# A nanobody against ribosomal protein uL23, substitution by substitution

The starting design is a 126-residue nanobody that sits against the end of a helix and the neighbouring surface of large ribosomal subunit protein uL23 from Lactobacillus acidophilus. Every structure and binding outcome here comes from computation, not from experiment.

Target: MDARDIILRPVITEKSTNLMDDKKYTFDVLLTATKTQVRNAVEEIFDVKVKSVNIMNVRGKDKRVGRYTGKTARRRKAIVALTDDSNDIKIFQENTEDNK

Starting design: EVQLVESGGGVVQPGGSLRLSCAASGFNFDIDWMHWVRQAPGKGPEWVSSILDKFGVRLYADSVKGRFTISRDNSKNTLYLQMNSLRPEDTALYYCARTRTMRALRRQLERGRVYSSQGTLVTVSS

Predicted complex (target, then binder):
């Protein structure tokens, strides 16, 4: 299974953004992904060293879209902690204020 | 077939600006890493910047943070590097590259760069 199939997208919230200061990064991952698969995928995709992975399952929520009613998809989230000597994953923390 | 064509290089004074372009075809532009790599005369290849559009991730080498901006145009399958506040040490042949992962790029750079494109030359001098 390709590493790019395991890590679906970054999760950017106020909470997850605060965790980045502690070298912790949150991703939506494949519903069947294991901690080991997530660790290996993140290390390969971003070329980093992972200290730990915490997995959470998020239930679907009811949602109306136009005339349709259904559930949002179930999600599996992973919080990935990097080792102190690892490169950072700077998804939304750049020095862009001076970048013109 | 994968094709990458760089353009936009030139001669510019220190403090000046240039925008490099990389026209891409033959692969899914959205899900792969795209990179800018440069090579100054007599030196090995140096990573400059990367983008992974699927994740909205943009990475920069410390030497260019705050001065360079990587971006893309989905409608044209084109990668850009906006270079501002150029310095003489930015003088190099600039290449774009595609890899599936950042680790794959590091492996290529460790072997010495072997690119299938000509690159685009940037010269920063007074």
């Amino acid at each position: 299974m390709d590493a790019r199939d395991i890590i679906l997208r970054p999760v950017i919230t106020e909470k997850s953004t605060n965790l980045m200061d502690d070298k912790k990064y949150t991703f939506d991952v494949l519903l069947t992904a294991t901690k080991t698969q997530v660790r290996n995928a993140v290390e390969e995709i971003f070329d980093v060293k992972v200290k730990s992975v915490n997995i959470m399952n998020v239930r679907g929520k009811d949602k109306r879209v136009g005339r349709y009613t259904g559930k949002t998809a179930r999600r599996r989230k992973a919080i990935v902690a990097l080792t102190d000597d690892s490169n950072d994953i700077k998804i939304f923390q750049e020095n862009t204020e001076d970048n013109k | 077939e994968v094709q990458l064509v760089e353009s936009g290089g030139g001669v510019v004074q220190p403090g000046g600006s240039l925008r490099l372009s990389c026209a891409a075809s033959g692969f899914n532009f959205d899900i792969d890493w795209m990179h800018w790599v440069r090579q100054a005369p007599g030196k090995g290849p140096e990573w400059v910047s990367s983008i992974l559009d699927k994740f909205g991730v943009r990475l920069y080498a410390d030497s260019v943070k705050g001065r360079f901006t990587i971006s893309r145009d989905n409608s044209k399958n084109t990668l850009y590097l906006q270079m501002n506040s150029l310095r003489p040490e930015d003088t190099a042949l600039y290449y774009c590259a595609r890899t599936r992962t950042m680790r794959a790029l590091r492996r290529q750079l460790e072997r010495g760069r072997v690119y299938s494109s000509q690159g685009t030359l940037v010269t920063v001098s007074s």

Numbering is sequential along each chain and follows no antibody scheme.

The binder's Trp33, Phe55 and Met102 gather around the target's Ile45 and Phe46, with Phe55 also lying along target residues Ile7 to Pro10. Next to this patch, the binder's Arg103, Arg106 and Arg107 meet an acidic cluster made of the target's Glu43, Glu44 and Asp47. The target's Arg4 forms a salt bridge with binder Asp32 but also lies near binder Arg100, and the target's Lys90 is close to binder Lys65.

Each candidate is built on, and compared with, the best design so far, which I call the template.

## The target's Arg4 and Ile45

With W33F+R100K in place, predicted binding to the target is stronger than for the starting design. Trp33 touches the target's Ile45 and Phe46 and hydrogen-bonds to the Ile45 backbone, while the smaller Phe33 keeps only the nonpolar contact with Ile45 in this model. Lys100, like the arginine before it, puts a positive charge against the target's Arg4. The contacts show no obvious source for the gain, and neither substitution can be credited alone. Both go into the template.

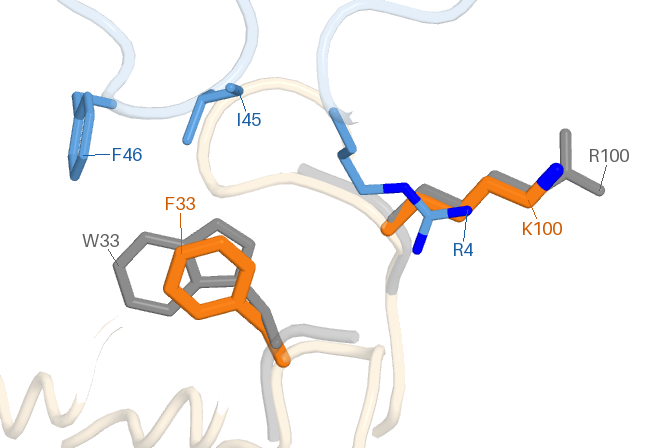
W33F+R100K beside target Arg4, Ile45 and Phe46, with old side chains in gray, new ones in orange and target residues in blue. Throughout, dashed lines are the polar contacts of just the one model drawn; the text follows the consensus of the predictions, so the two can differ.

Engineered into the template, M102K preserves predicted binding. Both residues make a main-chain hydrogen bond with the target's Ile45 and rest against Phe46, though lysine trades packing with Ile45 for contact with Asp47. Binder Tyr60 also picks up the target's Phe92. Lysine's flexible, unbranched chain probably makes a fair substitute for methionine's, but with no gain, Met102 stays.

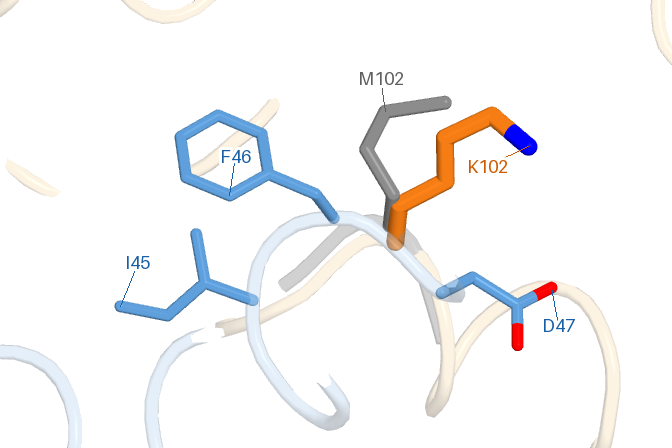
M102K with target Ile45, Phe46 and Asp47.

What K100E produces is essentially unaltered binding in the model. Glutamate stays against the target's Arg4 and turns a like-charge pairing into a salt bridge. That looks attractive on paper, but the cost of stripping water from the charges may cancel the benefit. The template keeps Lys100.

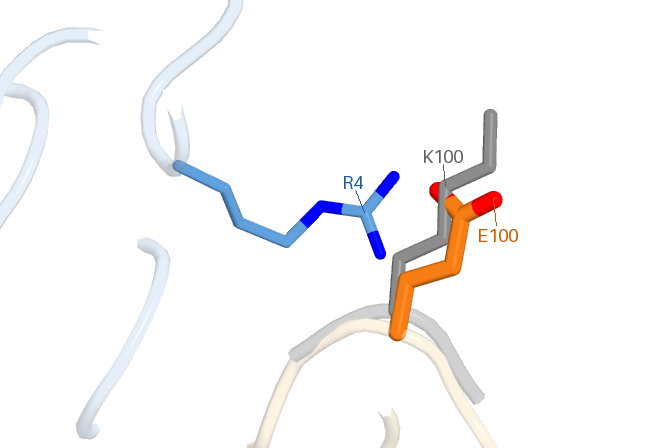
K100E next to target Arg4.

## Beside the target's Lys90

Judged against the template, the L59D candidate's predicted hold on the target is firmer. Leucine and aspartate both lie against the target's Lys90, and elsewhere binder Arg103 loses its hydrogen bond to the target's Val48 backbone. A short acidic side chain may suit the lysine's surroundings better than a hydrophobic one, although no salt bridge appears. Asp59 is carried forward.

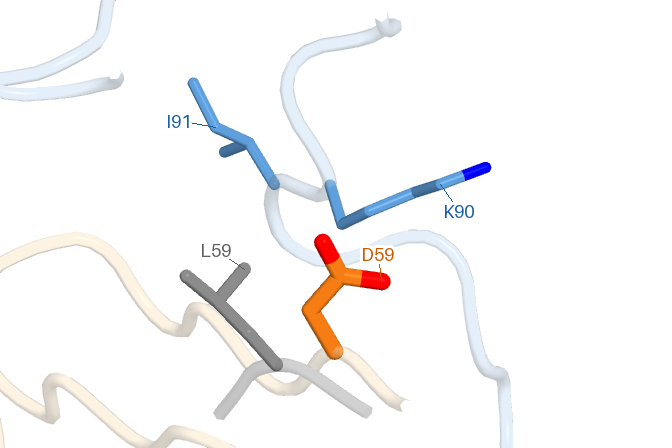
L59D with target Lys90 and Ile91.

The D59E candidate's computed affinity for the target decreases. Glutamate has the same charge and still touches the target's Lys90, so the contacts do not explain the drop. The extra methylene may place the carboxylate less favorably, which would mean that length matters here along with charge. Asp59 stays.

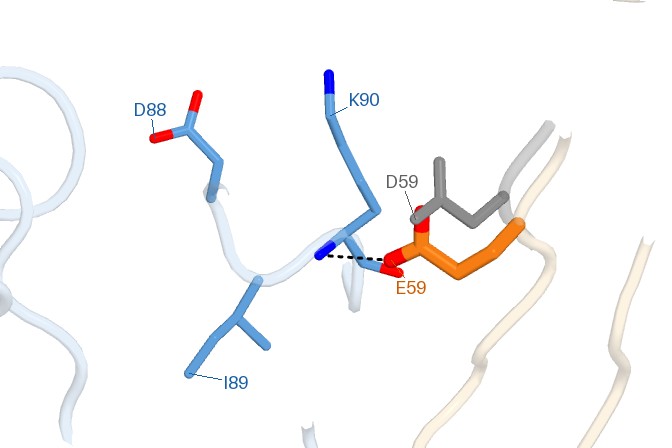
D59E with target Asp88, Ile89 and Lys90.

## Around the target's Phe46 and Phe92

Predicted binding under M102F is impaired. Phenylalanine keeps the main-chain bond to the target's Ile45 and the contact with Phe46, and also reaches Asp47. Its binder neighbour Thr101, however, loses a hydrogen bond to the target's Glu44 backbone. A rigid ring may disturb the loop in a way that methionine and lysine do not, and the template is unchanged.

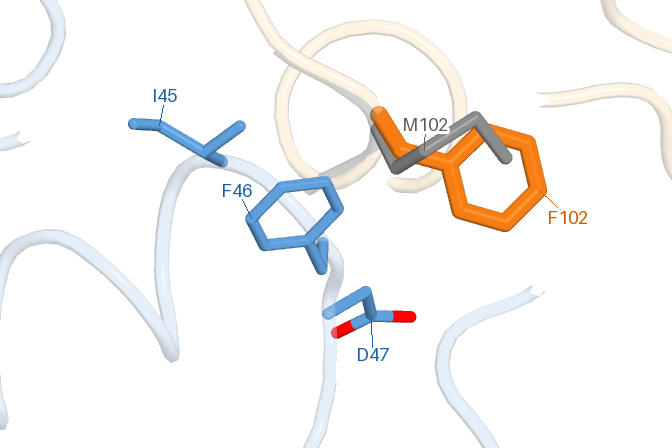
M102F beside target Ile45, Phe46 and Asp47.

With G56N in place, modelled binding is about the same as for the template. Binder position 56 hydrogen-bonds to the target's Phe92 backbone to backbone, and asparagine does this just as glycine does. The added side chain appears to contribute little, so Gly56 remains.

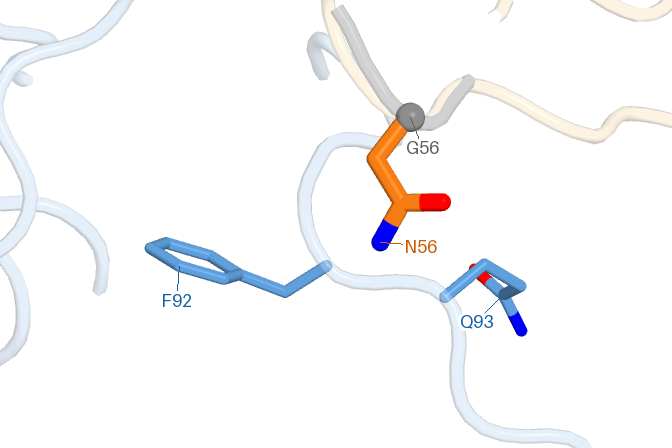
G56N with target Phe92 and Gln93.

Introducing M102W loosens predicted binding drastically. Methionine offers a main-chain bond to the target's Ile45 and contact with Phe46, but the tryptophan candidate cannot be placed reliably on the target, so there are no new contacts to compare. The indole is plausibly too bulky for a site that already disfavors phenylalanine. Met102 stays.

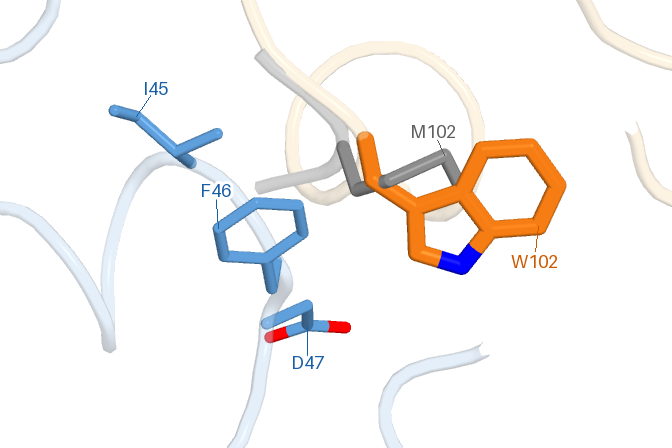
M102W with target Ile45, Phe46 and Asp47.

F55I produces far weaker predicted binding. In the template, Phe55 spans the target's Ile7, Pro10 and Phe46, whereas isoleucine reaches only Phe46. Being hydrophobic is apparently not enough, and the breadth of the ring seems necessary to cover this patch. The template retains Phe55.

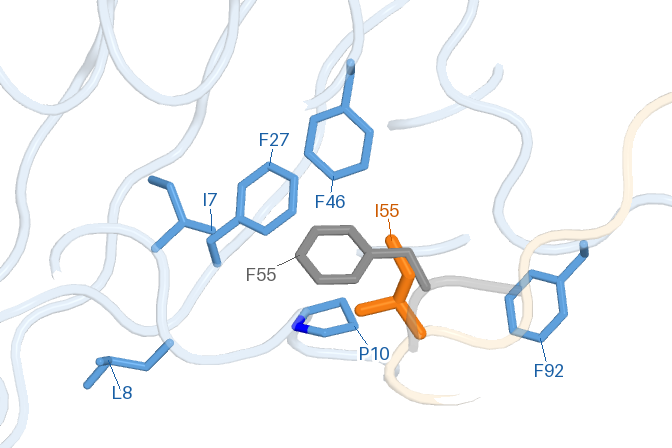
F55I among target Ile7, Leu8, Pro10, Phe27, Phe46 and Phe92.

Compared with the template, the F55Y+R58W candidate's modelled hold is looser. Tyr55 keeps the contacts with the target's Ile7, Pro10 and Phe46, adds Ile45, and hydrogen-bonds to the Ile7 backbone. At binder position 58, an arginine that only grazes the target's Lys90 becomes a tryptophan lying against Phe92. The added contacts do not account for the loss, which could come from either substitution or both. Neither is kept.

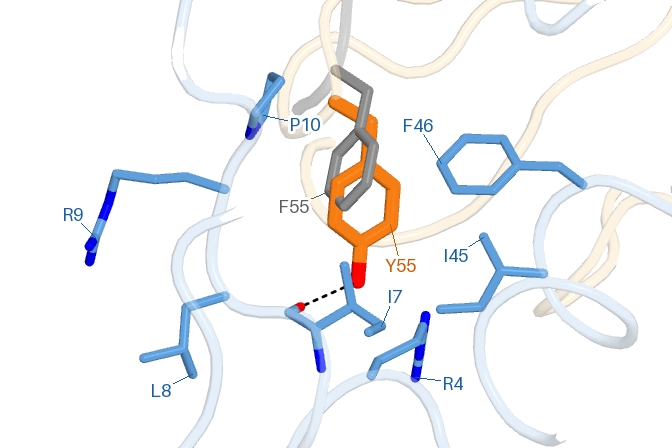
F55Y with target Arg4, Ile7 to Pro10, Ile45 and Phe46.

The M102L candidate's expected affinity decreases. Leucine keeps methionine's main-chain bond to the target's Ile45 and its contact with Phe46, and binder Arg103 even regains its bond to the target's Val48 backbone. Since the contacts give no reason for the drop, my inference is shape: unbranched methionine and lysine fit, while branched or cyclic side chains fit less well. Met102 is retained.

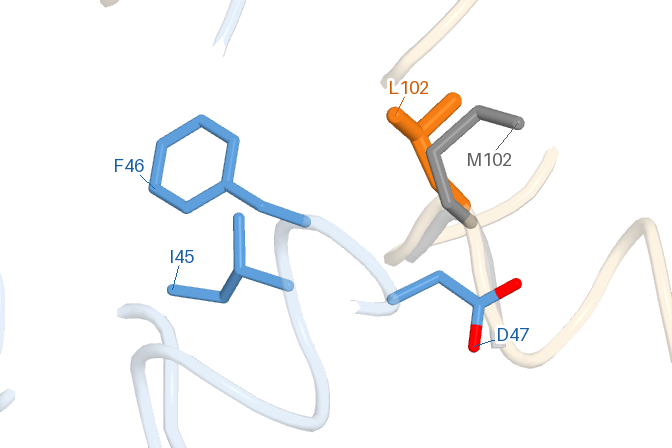
M102L next to target Ile45, Phe46 and Asp47.

Under F55R, predicted binding is severely impaired. Arginine gives up the target's Ile7, Pro10 and Phe46 for a salt bridge with Glu94, and the nanobody shifts. In the new pose, binder Val57 touches the target's Lys90, binder Asp59 forms a salt bridge with that lysine, and binder Lys100 swaps its like-charge encounter with target Arg4 for a backbone hydrogen bond. Gone are the salt bridge from binder Asp32 to Arg4 and the main-chain bond from binder Gly56 to target Phe92. The new polar contacts apparently cannot replace the aromatic anchor, so Phe55 stays.

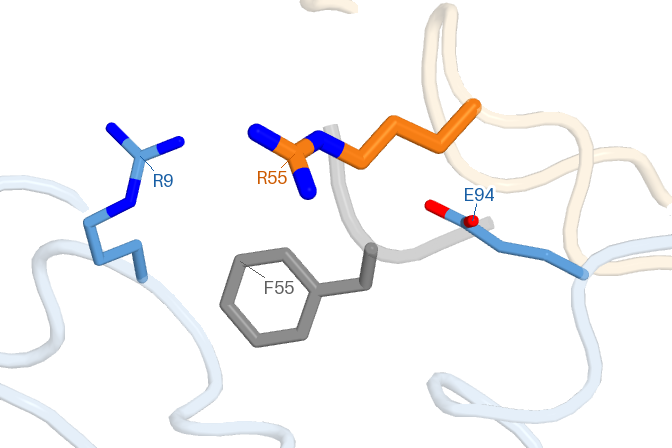
F55R with target Arg9 and Glu94, the old binder superimposed on the new pose.

With V57F in place, computed binding is stronger than for the template. Valine only brushes the target's Phe46, Lys90 and Ile91, whereas phenylalanine settles against Phe46 and Lys90. The larger ring probably fills space between the target's aromatic ring and the hydrocarbon part of its lysine. Binder Arg103 also recovers its hydrogen bond to the target's Val48 backbone. Phe57 joins the template.

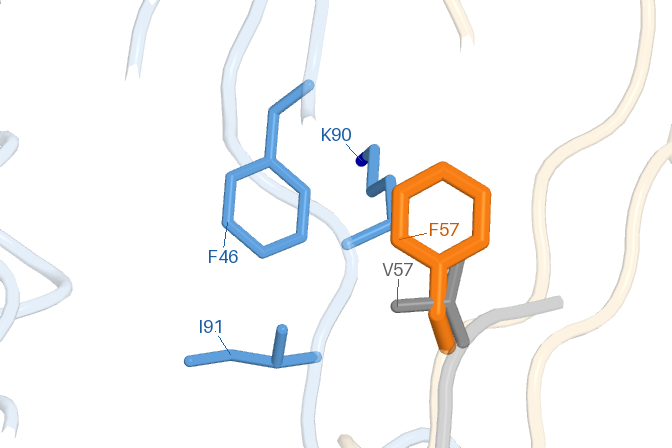
V57F with target Phe46, Lys90 and Ile91.

## Along the target's Glu43 to Val48

Built into the template, F33R greatly loosens predicted binding. Phe33 now lies against both Ile45 and Phe46 of the target, while the arginine candidate yields no trustworthy binding geometry. A likely reason is the cost of pressing a charged group onto a nonpolar surface that accepts tryptophan or phenylalanine. Phe33 stays.

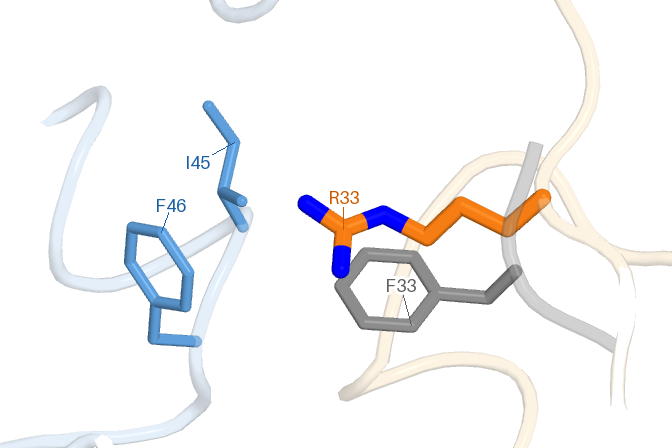
F33R beside target Ile45 and Phe46.

What R103H produces is weaker binding in the model. Arg103 lies along the target's Glu43, Glu44 and Asp47, forms a salt bridge with Asp47, and hydrogen-bonds to the backbones of Glu43 and Val48. Histidine keeps the main-chain bond to Glu44 and still touches Glu44 and Asp47, but it loses Glu43 and Val48, and the salt bridge becomes a hydrogen bond. Shorter and mostly neutral, it seems a poorer match for this acidic cluster, so Arg103 remains.

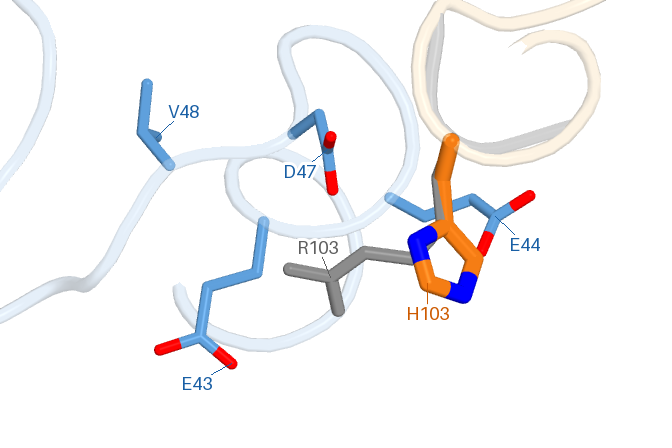
R103H with target Glu43, Glu44, Asp47 and Val48.

Judged against the template, the F57A candidate's predicted hold is far looser. Where the ring rests on the target's Phe46 and Lys90, alanine loses Phe46 and only skims Lys90 and Ile91. Binder Gly56 and Arg58 also lose their hydrogen bonds to the target's Gln93 backbone, and Arg58 no longer lies against that residue. This suggests that Phe57 both fills space and steadies the neighbouring binder residues, and it is kept.

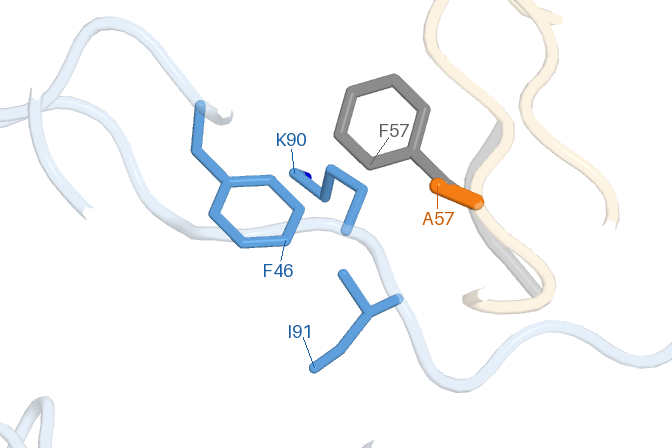
F57A with target Phe46, Lys90 and Ile91.

## The interface as a whole

The best design of the series carries W33F+V57F+L59D+R100K. It is predicted to bind far better than the starting design, and its interface is modelled with confidence.

Final design: EVQLVESGGGVVQPGGSLRLSCAASGFNFDIDFMHWVRQAPGKGPEWVSSILDKFGFRDYADSVKGRFTISRDNSKNTLYLQMNSLRPEDTALYYCARTKTMRALRRQLERGRVYSSQGTLVTVSS

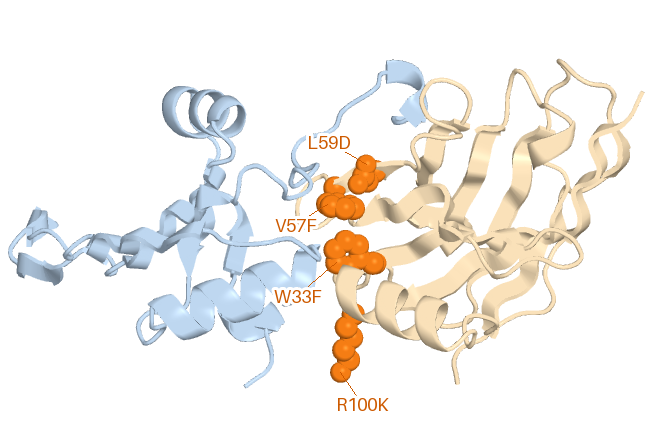
The final complex, with the target in pale blue, the binder in pale orange and side chains that differ from the start as orange spheres.

The predictions favor a nonpolar core around the target's Ile45 and Phe46, with phenylalanine at binder positions 33, 55 and 57 and a flexible, unbranched residue such as methionine or lysine at 102. The evidence for phenylalanine is clearest at 55 and 57, since Phe33 arrives together with Lys100.

Around that core, they favor arginine at binder position 103, facing the target's acidic cluster, and a short aspartate at 59 beside the target's Lys90. Binder residues 55, 56 and 58 add main-chain hydrogen bonds along the target's Lys90 to Gln93. The salt bridges from binder Asp32, Arg106 and Arg107 are present in the final model, though no candidate substitutes those residues. There is some latitude at binder position 56, which accepts asparagine, and at 100, which accepts glutamate.

The binder substitutions to avoid most, by these predictions, are arginine at 33 or 55, isoleucine at 55, alanine at 57 and tryptophan at 102. Leucine or phenylalanine at 102, glutamate at 59 and histidine at 103 carry smaller but clear predicted costs.